Biochemist: What are the two sequences?

Structural biologist: The target is a flavodoxin from Bacillota: MRTIILYYTFGGATMTEAEKLASELKADCVRVREKKKRGLFTAFLPGCPQAMKRKASDIEPLGVDLTGYDRIALGAPIWASYPAPAFNSMVKLLPANKEVELFFCSGGGDTSESRAGTIKLVEDMGCTVVSYRDVNTGGKPKKLEE

The starting design is a 91-residue helical minibinder: MSKLEELLEKVMDYIEGDLIEFTEDIMKLEKKLPSDEFFKVASKKLKKLKKKILKSFEENYNIDDPTVKEVGKILKKEFKKLKEAIKKMAQ

This is the structural model for those sequences.
């Protein structure tokens, strides 16, 4: 089984989870980047409505052919109970007839509100969701040490 | 990656959840309140968030370190940008 992980990260928490998963699965791991940079603190003011509307942000070319993999994992942060906009862009890149794993990272949020719609987006590409995880990667603000 | 970039990334990881929660609160307030009331309540919430984050940062890092000082300046600038964005939402 050949697995690839695609992930979008804004801070670093989704990247950390993706790298951990890549090591555990011995999977290829590719960071997805938006073409336009977001402001550090202001990112979420437009980004959260965009996520809730399922807007696909403009992303840099992937640089890898997904058709050669049996399983594709998609990772993104959780913005306002929805996957960040770049997740929608990654879904549009999915080739048909693949098994898909989904993991969404936050310090305390979850995607229960959006889960069914997110699975449908993947299924509409001709894929099957075989794993779905909301990952707690830190918790609410705590000491900025370590 | 520079020491500055590493520290900033670590700090952003810790506060991202707070920034998202704040943004969610602001979006709910904008829908519920008239513009004058919205700006007043949102500004109070931002001041509380700023105080919490900067206090935690100053308690956990040596503010005499030049890299820590520079990250602190970046955080303060970003709070100003966030306030300006909220002000525009109220117009």
């Amino acid at each position: 089984m050949r697995t690839i992980i695609l992930y979008y990260t804004f801070g670093g928490a989704t990247m950390t989870e993706a790298e951990k998963l890549a090591s555990e699965l011995k999977a290829d791991c590719v960071r997805v980047r938006e073409k336009k940079k977001r402001g550090l603190f202001t990112a979420f003011l437009p980004g959260c409505p965009q996520a809730m509307k399922r807007k696909a942000s403009d992303i840099e070319p992937l640089g890898v052919d997904l058709t050669g993999y049996d399983r594709i994992a998609l990772g993104a942060p959780i913005w306002a109970s929805y996957p960040a906009p770049a997740f929608n862009s990654m879904v549009k890149l999915l080739p048909a007839n693949k098994e898909v794993e989904l993991f969404f990272c936050s310090g305390g949020g979850d995607t229960s509100e959006s889960r069914a719609g997110t699975i449908k987006l993947v299924e509409d590409m001709g894929c099957t969701v075989v794993s779905y995880r909301d990952v707690n990667t830190g918790g609410k603000p705590k000491k900025l040490e370590e | 990656m520079s020491k500055l970039e590493e520290l900033l990334e670590k700090v952003m990881d810790y506060i991202e959840g707070d920034l998202i929660e704040f943004t969610e609160d602001i979006m709910k307030l904008e829908k519920k309140l008239p513009s004058d009331e919205f700006f007043k309540v949102a500004s109070k919430k931002l001041k509380k968030l700023k105080k919490k984050i900067l206090k935690s940062f100053e308690e956990n890092y040596n503010i005499d370190d030049p890299t820590v000082k520079e990250v602190g300046k970046i955080l303060k600038k970003e709070f100003k940008k966030l306030k300006e964005a909220i002000k525009k939402m109220a117009q």

All structures and binding effects here come from prediction, not laboratory measurement.

Biochemist: What is the site like?

Structural biologist: The target offers a hydrophobic patch of Leu40, Phe41, Phe44 and Leu45, with Trp79 and Ala80 nearby, and glycine-rich loops around Gly12 and Gly108. The binder faces it with helices 1 and 3.

Biochemist: The first round is E24M+K52W+E78Y. Binder Glu24 touches target Ala80, Lys52 has no steady contact, and Glu78 lies against target Leu40 and Phe41, hydrogen-bonding to the latter's backbone. Which way does this push binding?

Structural biologist: Sharply downward, in the prediction. No reliable complex emerges. Losing that hydrogen bond may matter, but the changes can't be separated.

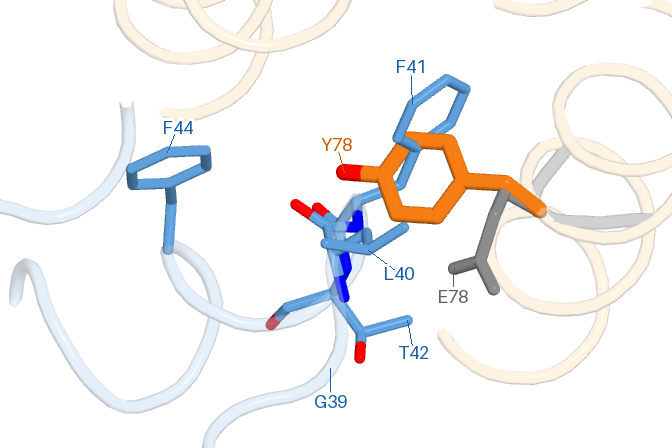
E78Y overlaid on the earlier pose near target Leu40 and Phe41, with the old side chain gray, the new one orange and target residues blue. Here and below, any dashes link polar atoms that lie close in one sampled model; some don't hold up in repeat predictions, and the text doesn't count them.

Biochemist: Binder Tyr14 rests on target Lys142 and Leu144. Does Y14M weaken the interaction?

Structural biologist: No, predicted binding is essentially unaffected. Methionine only grazes target Gly139 and Pro141, so the ring seems dispensable. The parent sequence stays.

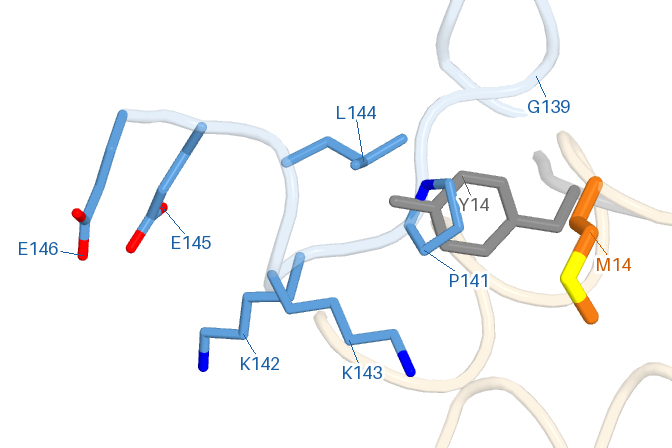
Y14M beside target Gly139, Pro141, Lys142 and Leu144.

Biochemist: Ile53, in binder helix 2, has no steady target contact. Might I53Y bind more poorly?

Structural biologist: No, similar binding is expected. Tyrosine doesn't engage the target either, and isn't kept.

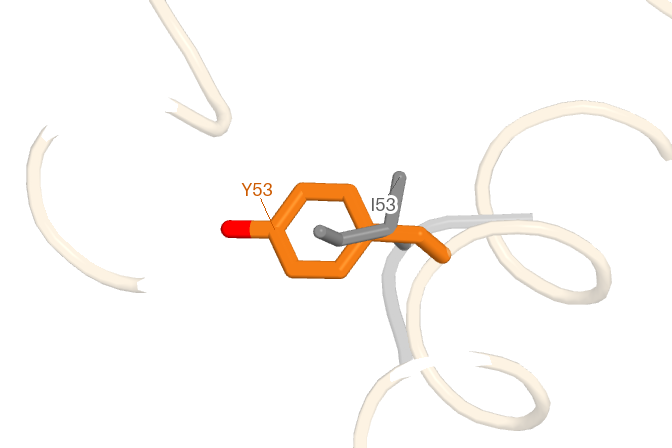
I53Y, with no target residue close enough to draw.

Biochemist: Gly17, in binder helix 1, also lacks a steady contact. What's the likely effect of G17E?

Structural biologist: A large predicted gain, giving a new parent sequence. Glutamate reaches target Gly108, while binder Glu9 and Asp13 pick up target Gly11. It probably bridges a gap glycine couldn't, and may steady the helix too.

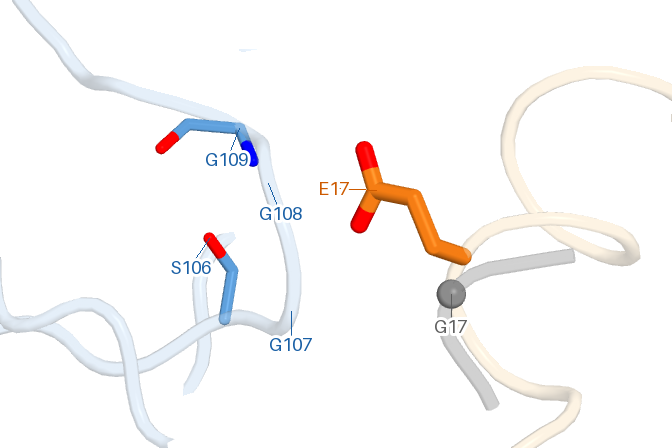
G17E beside target Ser106 through Gly109.

Biochemist: Binder Asp13 hydrogen-bonds to the backbone of target Gly12 and Ala13, Glu17 touches target Gly108, and Leu19 meets target Phe41 and Phe44. Where does D13E+E17Q+L19M push binding?

Structural biologist: Far downward, as modelled. Gln17 hydrogen-bonds to target Ser106 and Gly107, and Met19 keeps both phenylalanines, but Glu13 loses aspartate's hydrogen bonds. That loss is a suspect, though it isn't isolated here.

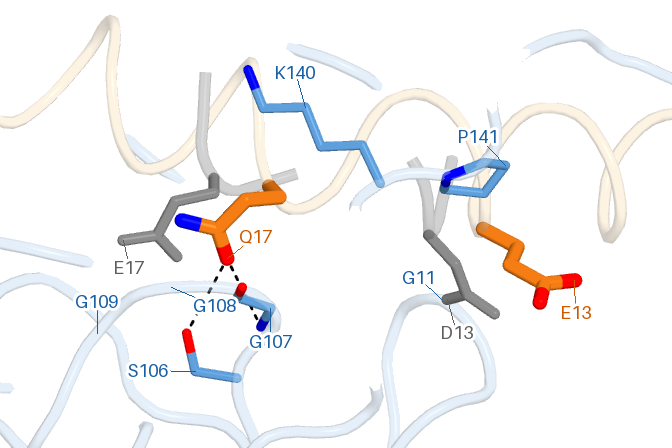
E17Q and D13E near target Gly11, Ser106, Gly107 and Lys140.

Biochemist: Leu75, in binder helix 3, leans on target Phe41. Does L75F weaken the interaction?

Structural biologist: No, the computed interaction is much the same. Phenylalanine makes the same contact, so either hydrophobic side chain apparently serves. Leucine stays.

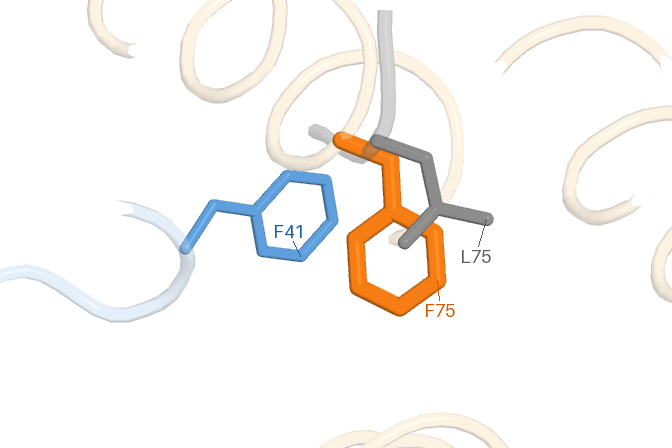
L75F beside target Phe41.

Biochemist: Binder Ala85 just brushes target Thr42 and Leu45. Might A85N bind more poorly?

Structural biologist: Yes, much poorer binding is expected, with no dependable pose. A larger, polar group may sit badly beside that leucine, and asparagine also suits helices less than alanine does.

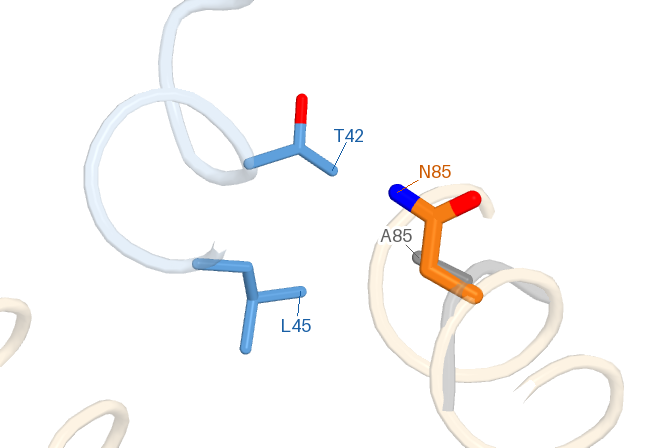
A85N overlaid on the earlier pose near target Thr42 and Leu45.

Biochemist: Binder Glu16 lies on target Phe44, Glu17 on Gly108, and Leu82 on Phe41, Thr42 and Leu45. What's the likely effect of E16K+E17A+L82M?

Structural biologist: A large predicted loss. The pose shifts, Lys16 hardly reaches Phe44, Ala17 has no steady contact and Met82 loses Thr42. Binder Asp13 also drops its hydrogen bond to target Gly12. No single change can be blamed.

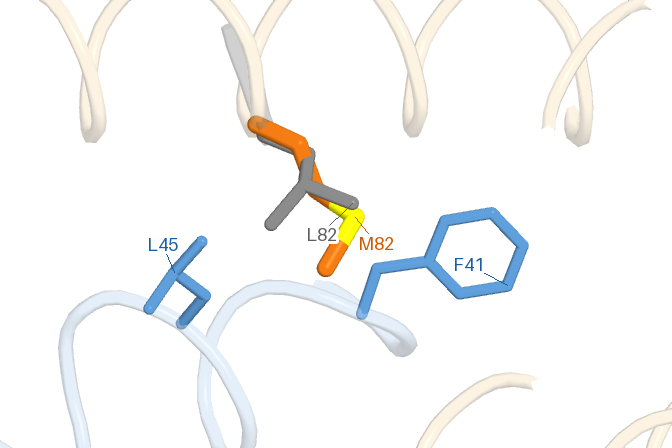
L82M near target Phe41 and Leu45, with the old binder overlaid on the new pose.

Biochemist: Binder Asp13 nestles against target Gly11, Gly12 and Ala13, with those backbone hydrogen bonds. Which way does D13E alone push binding?

Structural biologist: Downward, the prediction says. Glutamate only skims the loop and the hydrogen bonds vanish. The charge is identical, so the extra methylene probably carries the carboxylate past its backbone partners.

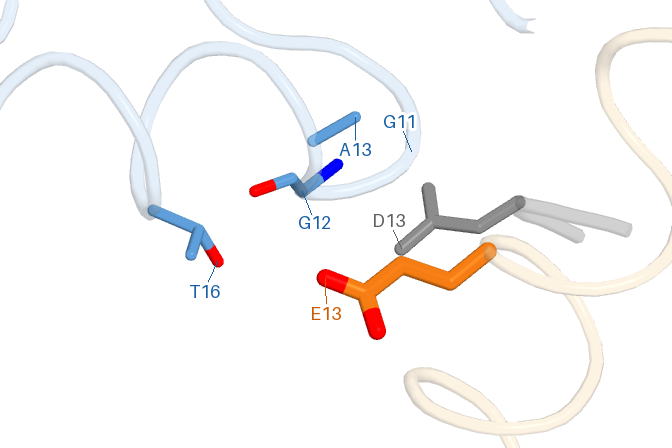
D13E beside target Gly11, Gly12, Ala13 and Thr16.

Biochemist: Binder Glu9 touches target Gly11 and Gly12, Tyr14 now meets target Lys140 and Pro141, and Val41 has no steady contact. Does E9N+Y14M+V41K weaken the interaction?

Structural biologist: No, it is predicted to tighten, and all three changes enter the parent sequence. Asn9 and Met14 touch the target only lightly and Lys41 makes no steady contact, so the contacts don't explain the gain. Y14M alone was neutral earlier.

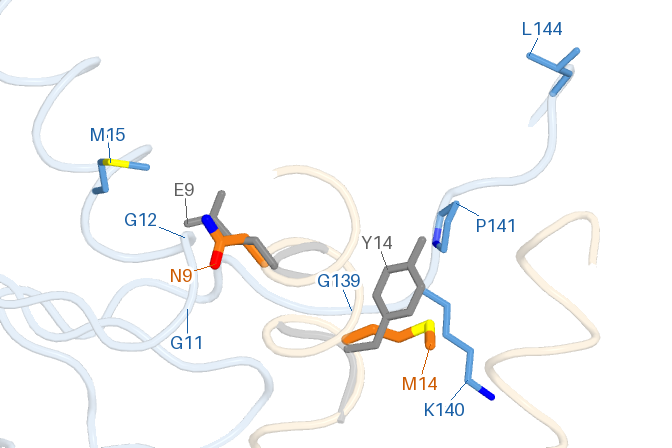
E9N and Y14M near target Gly11, Gly12, Gly139 and Lys140.

Biochemist: Binder Glu17 now skims target Ser106 through Gly109, Glu78 still holds target Leu40 and Phe41, and Ala85 brushes Thr42 and Leu45. Might E17Q+E78P+A85Q bind more poorly?

Structural biologist: Yes, far poorer binding is expected. Gln17 meets Gly108 and Gln85 sits against Thr42 and Leu45, but Pro78 loses Leu40 and the hydrogen bond. Proline may also distort helix 3, though its share is uncertain.

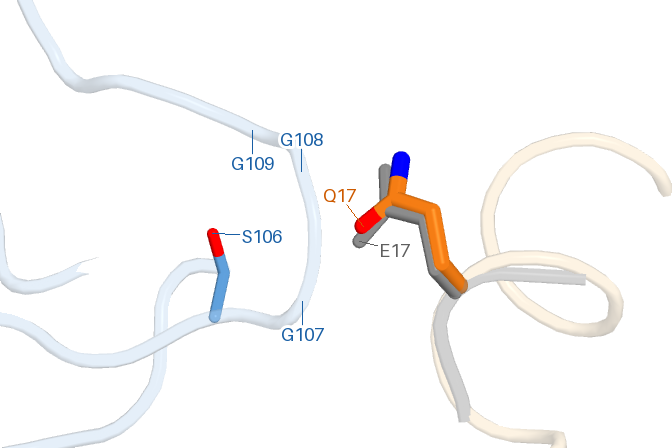
E17Q beside target Ser106 through Gly109.

Biochemist: Binder Leu8 touches target Leu40, Glu16 touches Phe44, and Glu78 both Leu40 and Phe41. What's the likely effect of L8A+E16V+E78S?

Structural biologist: A heavy predicted loss, with no trustworthy pose. All three side chains get shorter, plausibly uncovering the hydrophobic patch.

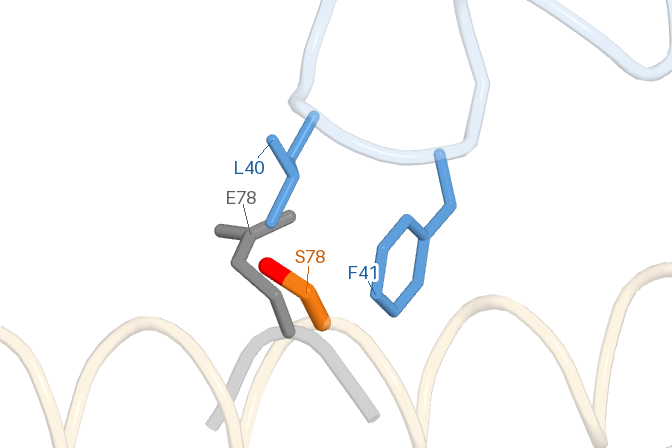
E78S near target Leu40 and Phe41.

Biochemist: Binder Leu82 sits among target Phe41, Thr42 and Leu45. Where does L82N push binding?

Structural biologist: Steeply downward in the model, which finds no convincing complex. A polar amide is probably a poor substitute in such greasy surroundings.

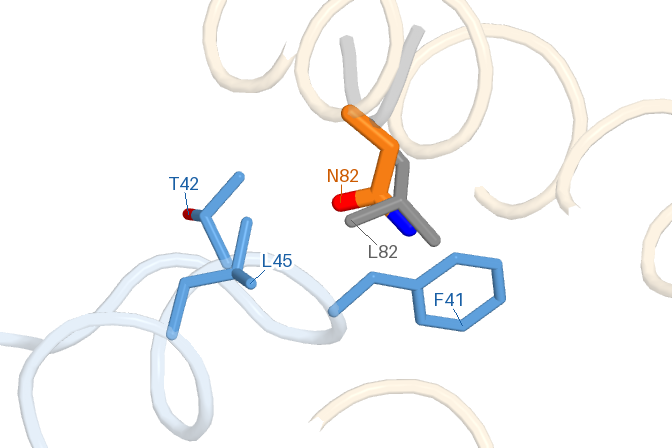
L82N near target Phe41, Thr42 and Leu45.

Biochemist: Binder Met1 grazes target Met15, Glu17 skims the Gly108 loop, and Leu19 meets target Phe41 and Phe44. Does M1Q+E17G+L19F weaken the interaction?

Structural biologist: Yes, greatly, by prediction. Phe19 keeps both partners, but Gln1 and Gly17 have no steady contact, and binder Ile20 loses target Trp79. Undoing G17E is the likeliest cause, though the others may contribute.

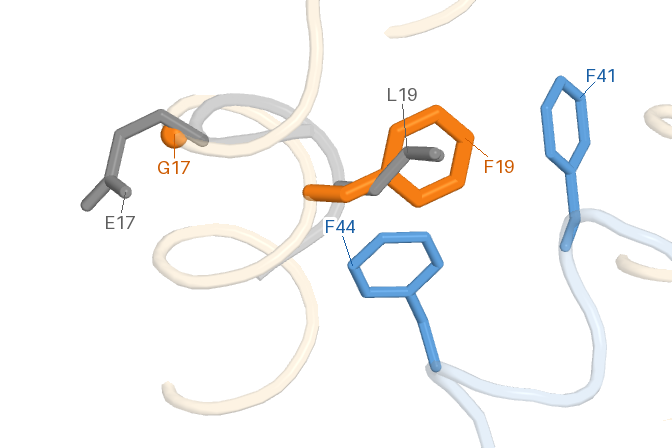
L19F and E17G with target Phe41 and Phe44, the old binder overlaid on the new pose.

Biochemist: Binder Phe79 touches target Phe41, Glu78 hydrogen-bonds to its backbone, and Glu17 borders the Gly108 loop. Might E17D+E78R+F79L bind more poorly?

Structural biologist: Yes, much weaker binding is expected, and the pose is unresolved. Shorter reach at 17, reversed charge at 78 and the lost ring at 79 could each play a part.

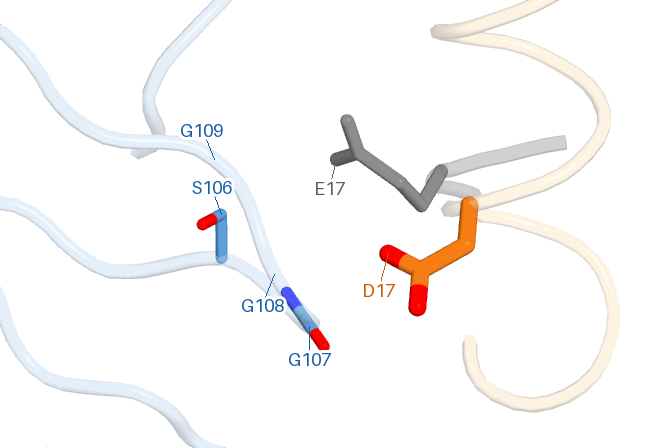
E17D near target Ser106 through Gly109.

Biochemist: Binder Ile15 also contacts target Phe41. What's the likely effect of I15V?

Structural biologist: No real change in predicted binding. Valine scarcely reaches the ring, suggesting this contact is secondary. Isoleucine stays.

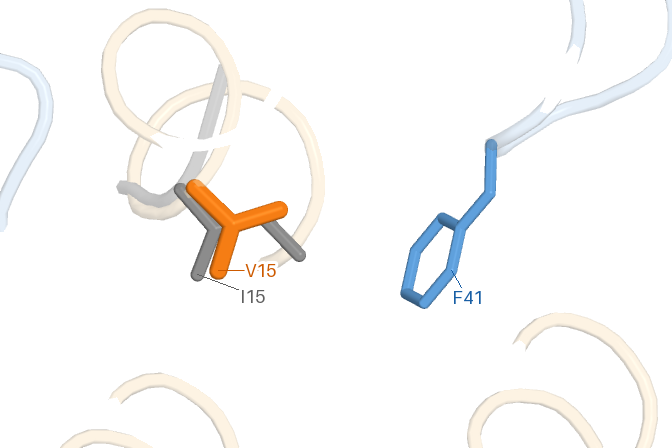
I15V beside target Phe41.

Biochemist: Binder Glu78 and Phe79 flank target Phe41, and Ala85 lies near target Leu45. Which way does E78M+F79Y+A85D push binding?

Structural biologist: Far downward, with no credible pose predicted. Methionine can't replace the carboxylate's hydrogen bonding, and the other changes put polar groups by the hydrophobic patch. Any of these might be responsible.

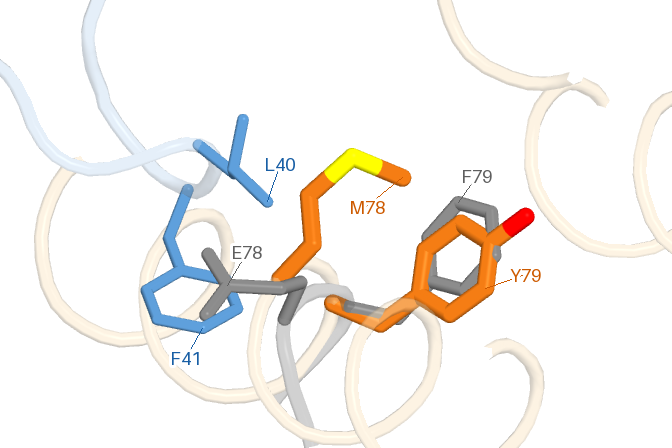
E78M and F79Y near target Leu40 and Phe41.

Biochemist: Binder Glu24 touches target Ala80. Does E24L weaken the interaction?

Structural biologist: No, the modelled interaction tightens, and the change is kept. Leucine holds Ala80, and binder Ile20 gains target Cys48 and Ala80, though binder Leu82 loses target Leu45. A nonpolar side chain probably suits this spot better than a charge. Methionine here came only with other changes, so that round says little against it.

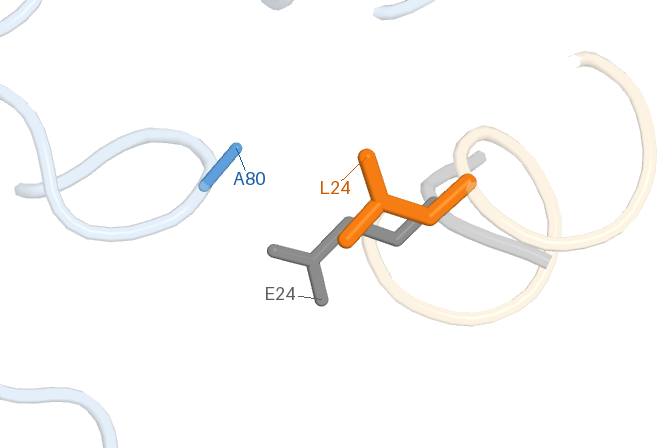
E24L beside target Ala80.

Biochemist: Which design is best overall?

Structural biologist: The one carrying E9N+Y14M+G17E+E24L+V41K, predicted to bind far better than the start, with a confidently modelled interface: MSKLEELLNKVMDMIEEDLIEFTLDIMKLEKKLPSDEFFKKASKKLKKLKKKILKSFEENYNIDDPTVKEVGKILKKEFKKLKEAIKKMAQ

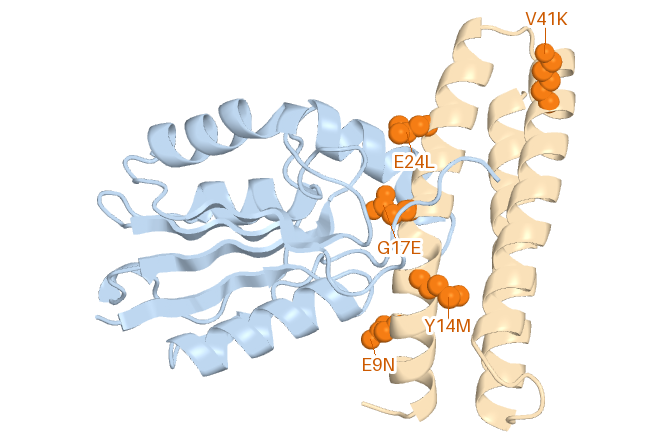
The final complex, with the target pale blue, the binder pale orange and side chains differing from the start as orange spheres.

Biochemist: So what does this target want from a binder?

Structural biologist: The predictions favor hydrophobic cover for its exposed patch. Binder Met12, Leu19, Phe79 and Leu82 surround target Phe41, with some latitude at 15 and 75. Binder Ile20 and Thr23 lie against target Phe44, and leucine at 24 suits target Ala80.

They also favor well-placed carboxylates: short Asp13 for the backbone of target Gly12 and Ala13, and longer Glu17 toward target Gly107 and Gly108. Binder Glu78 hydrogen-bonds to the backbone of target Leu40 and Phe41, and every variant replacing it fares far worse in prediction, though always alongside other changes.

Keep leucine at binder position 82 and alanine at 85, avoiding asparagine at either, and avoid lengthening Asp13 or leaving glycine at 17.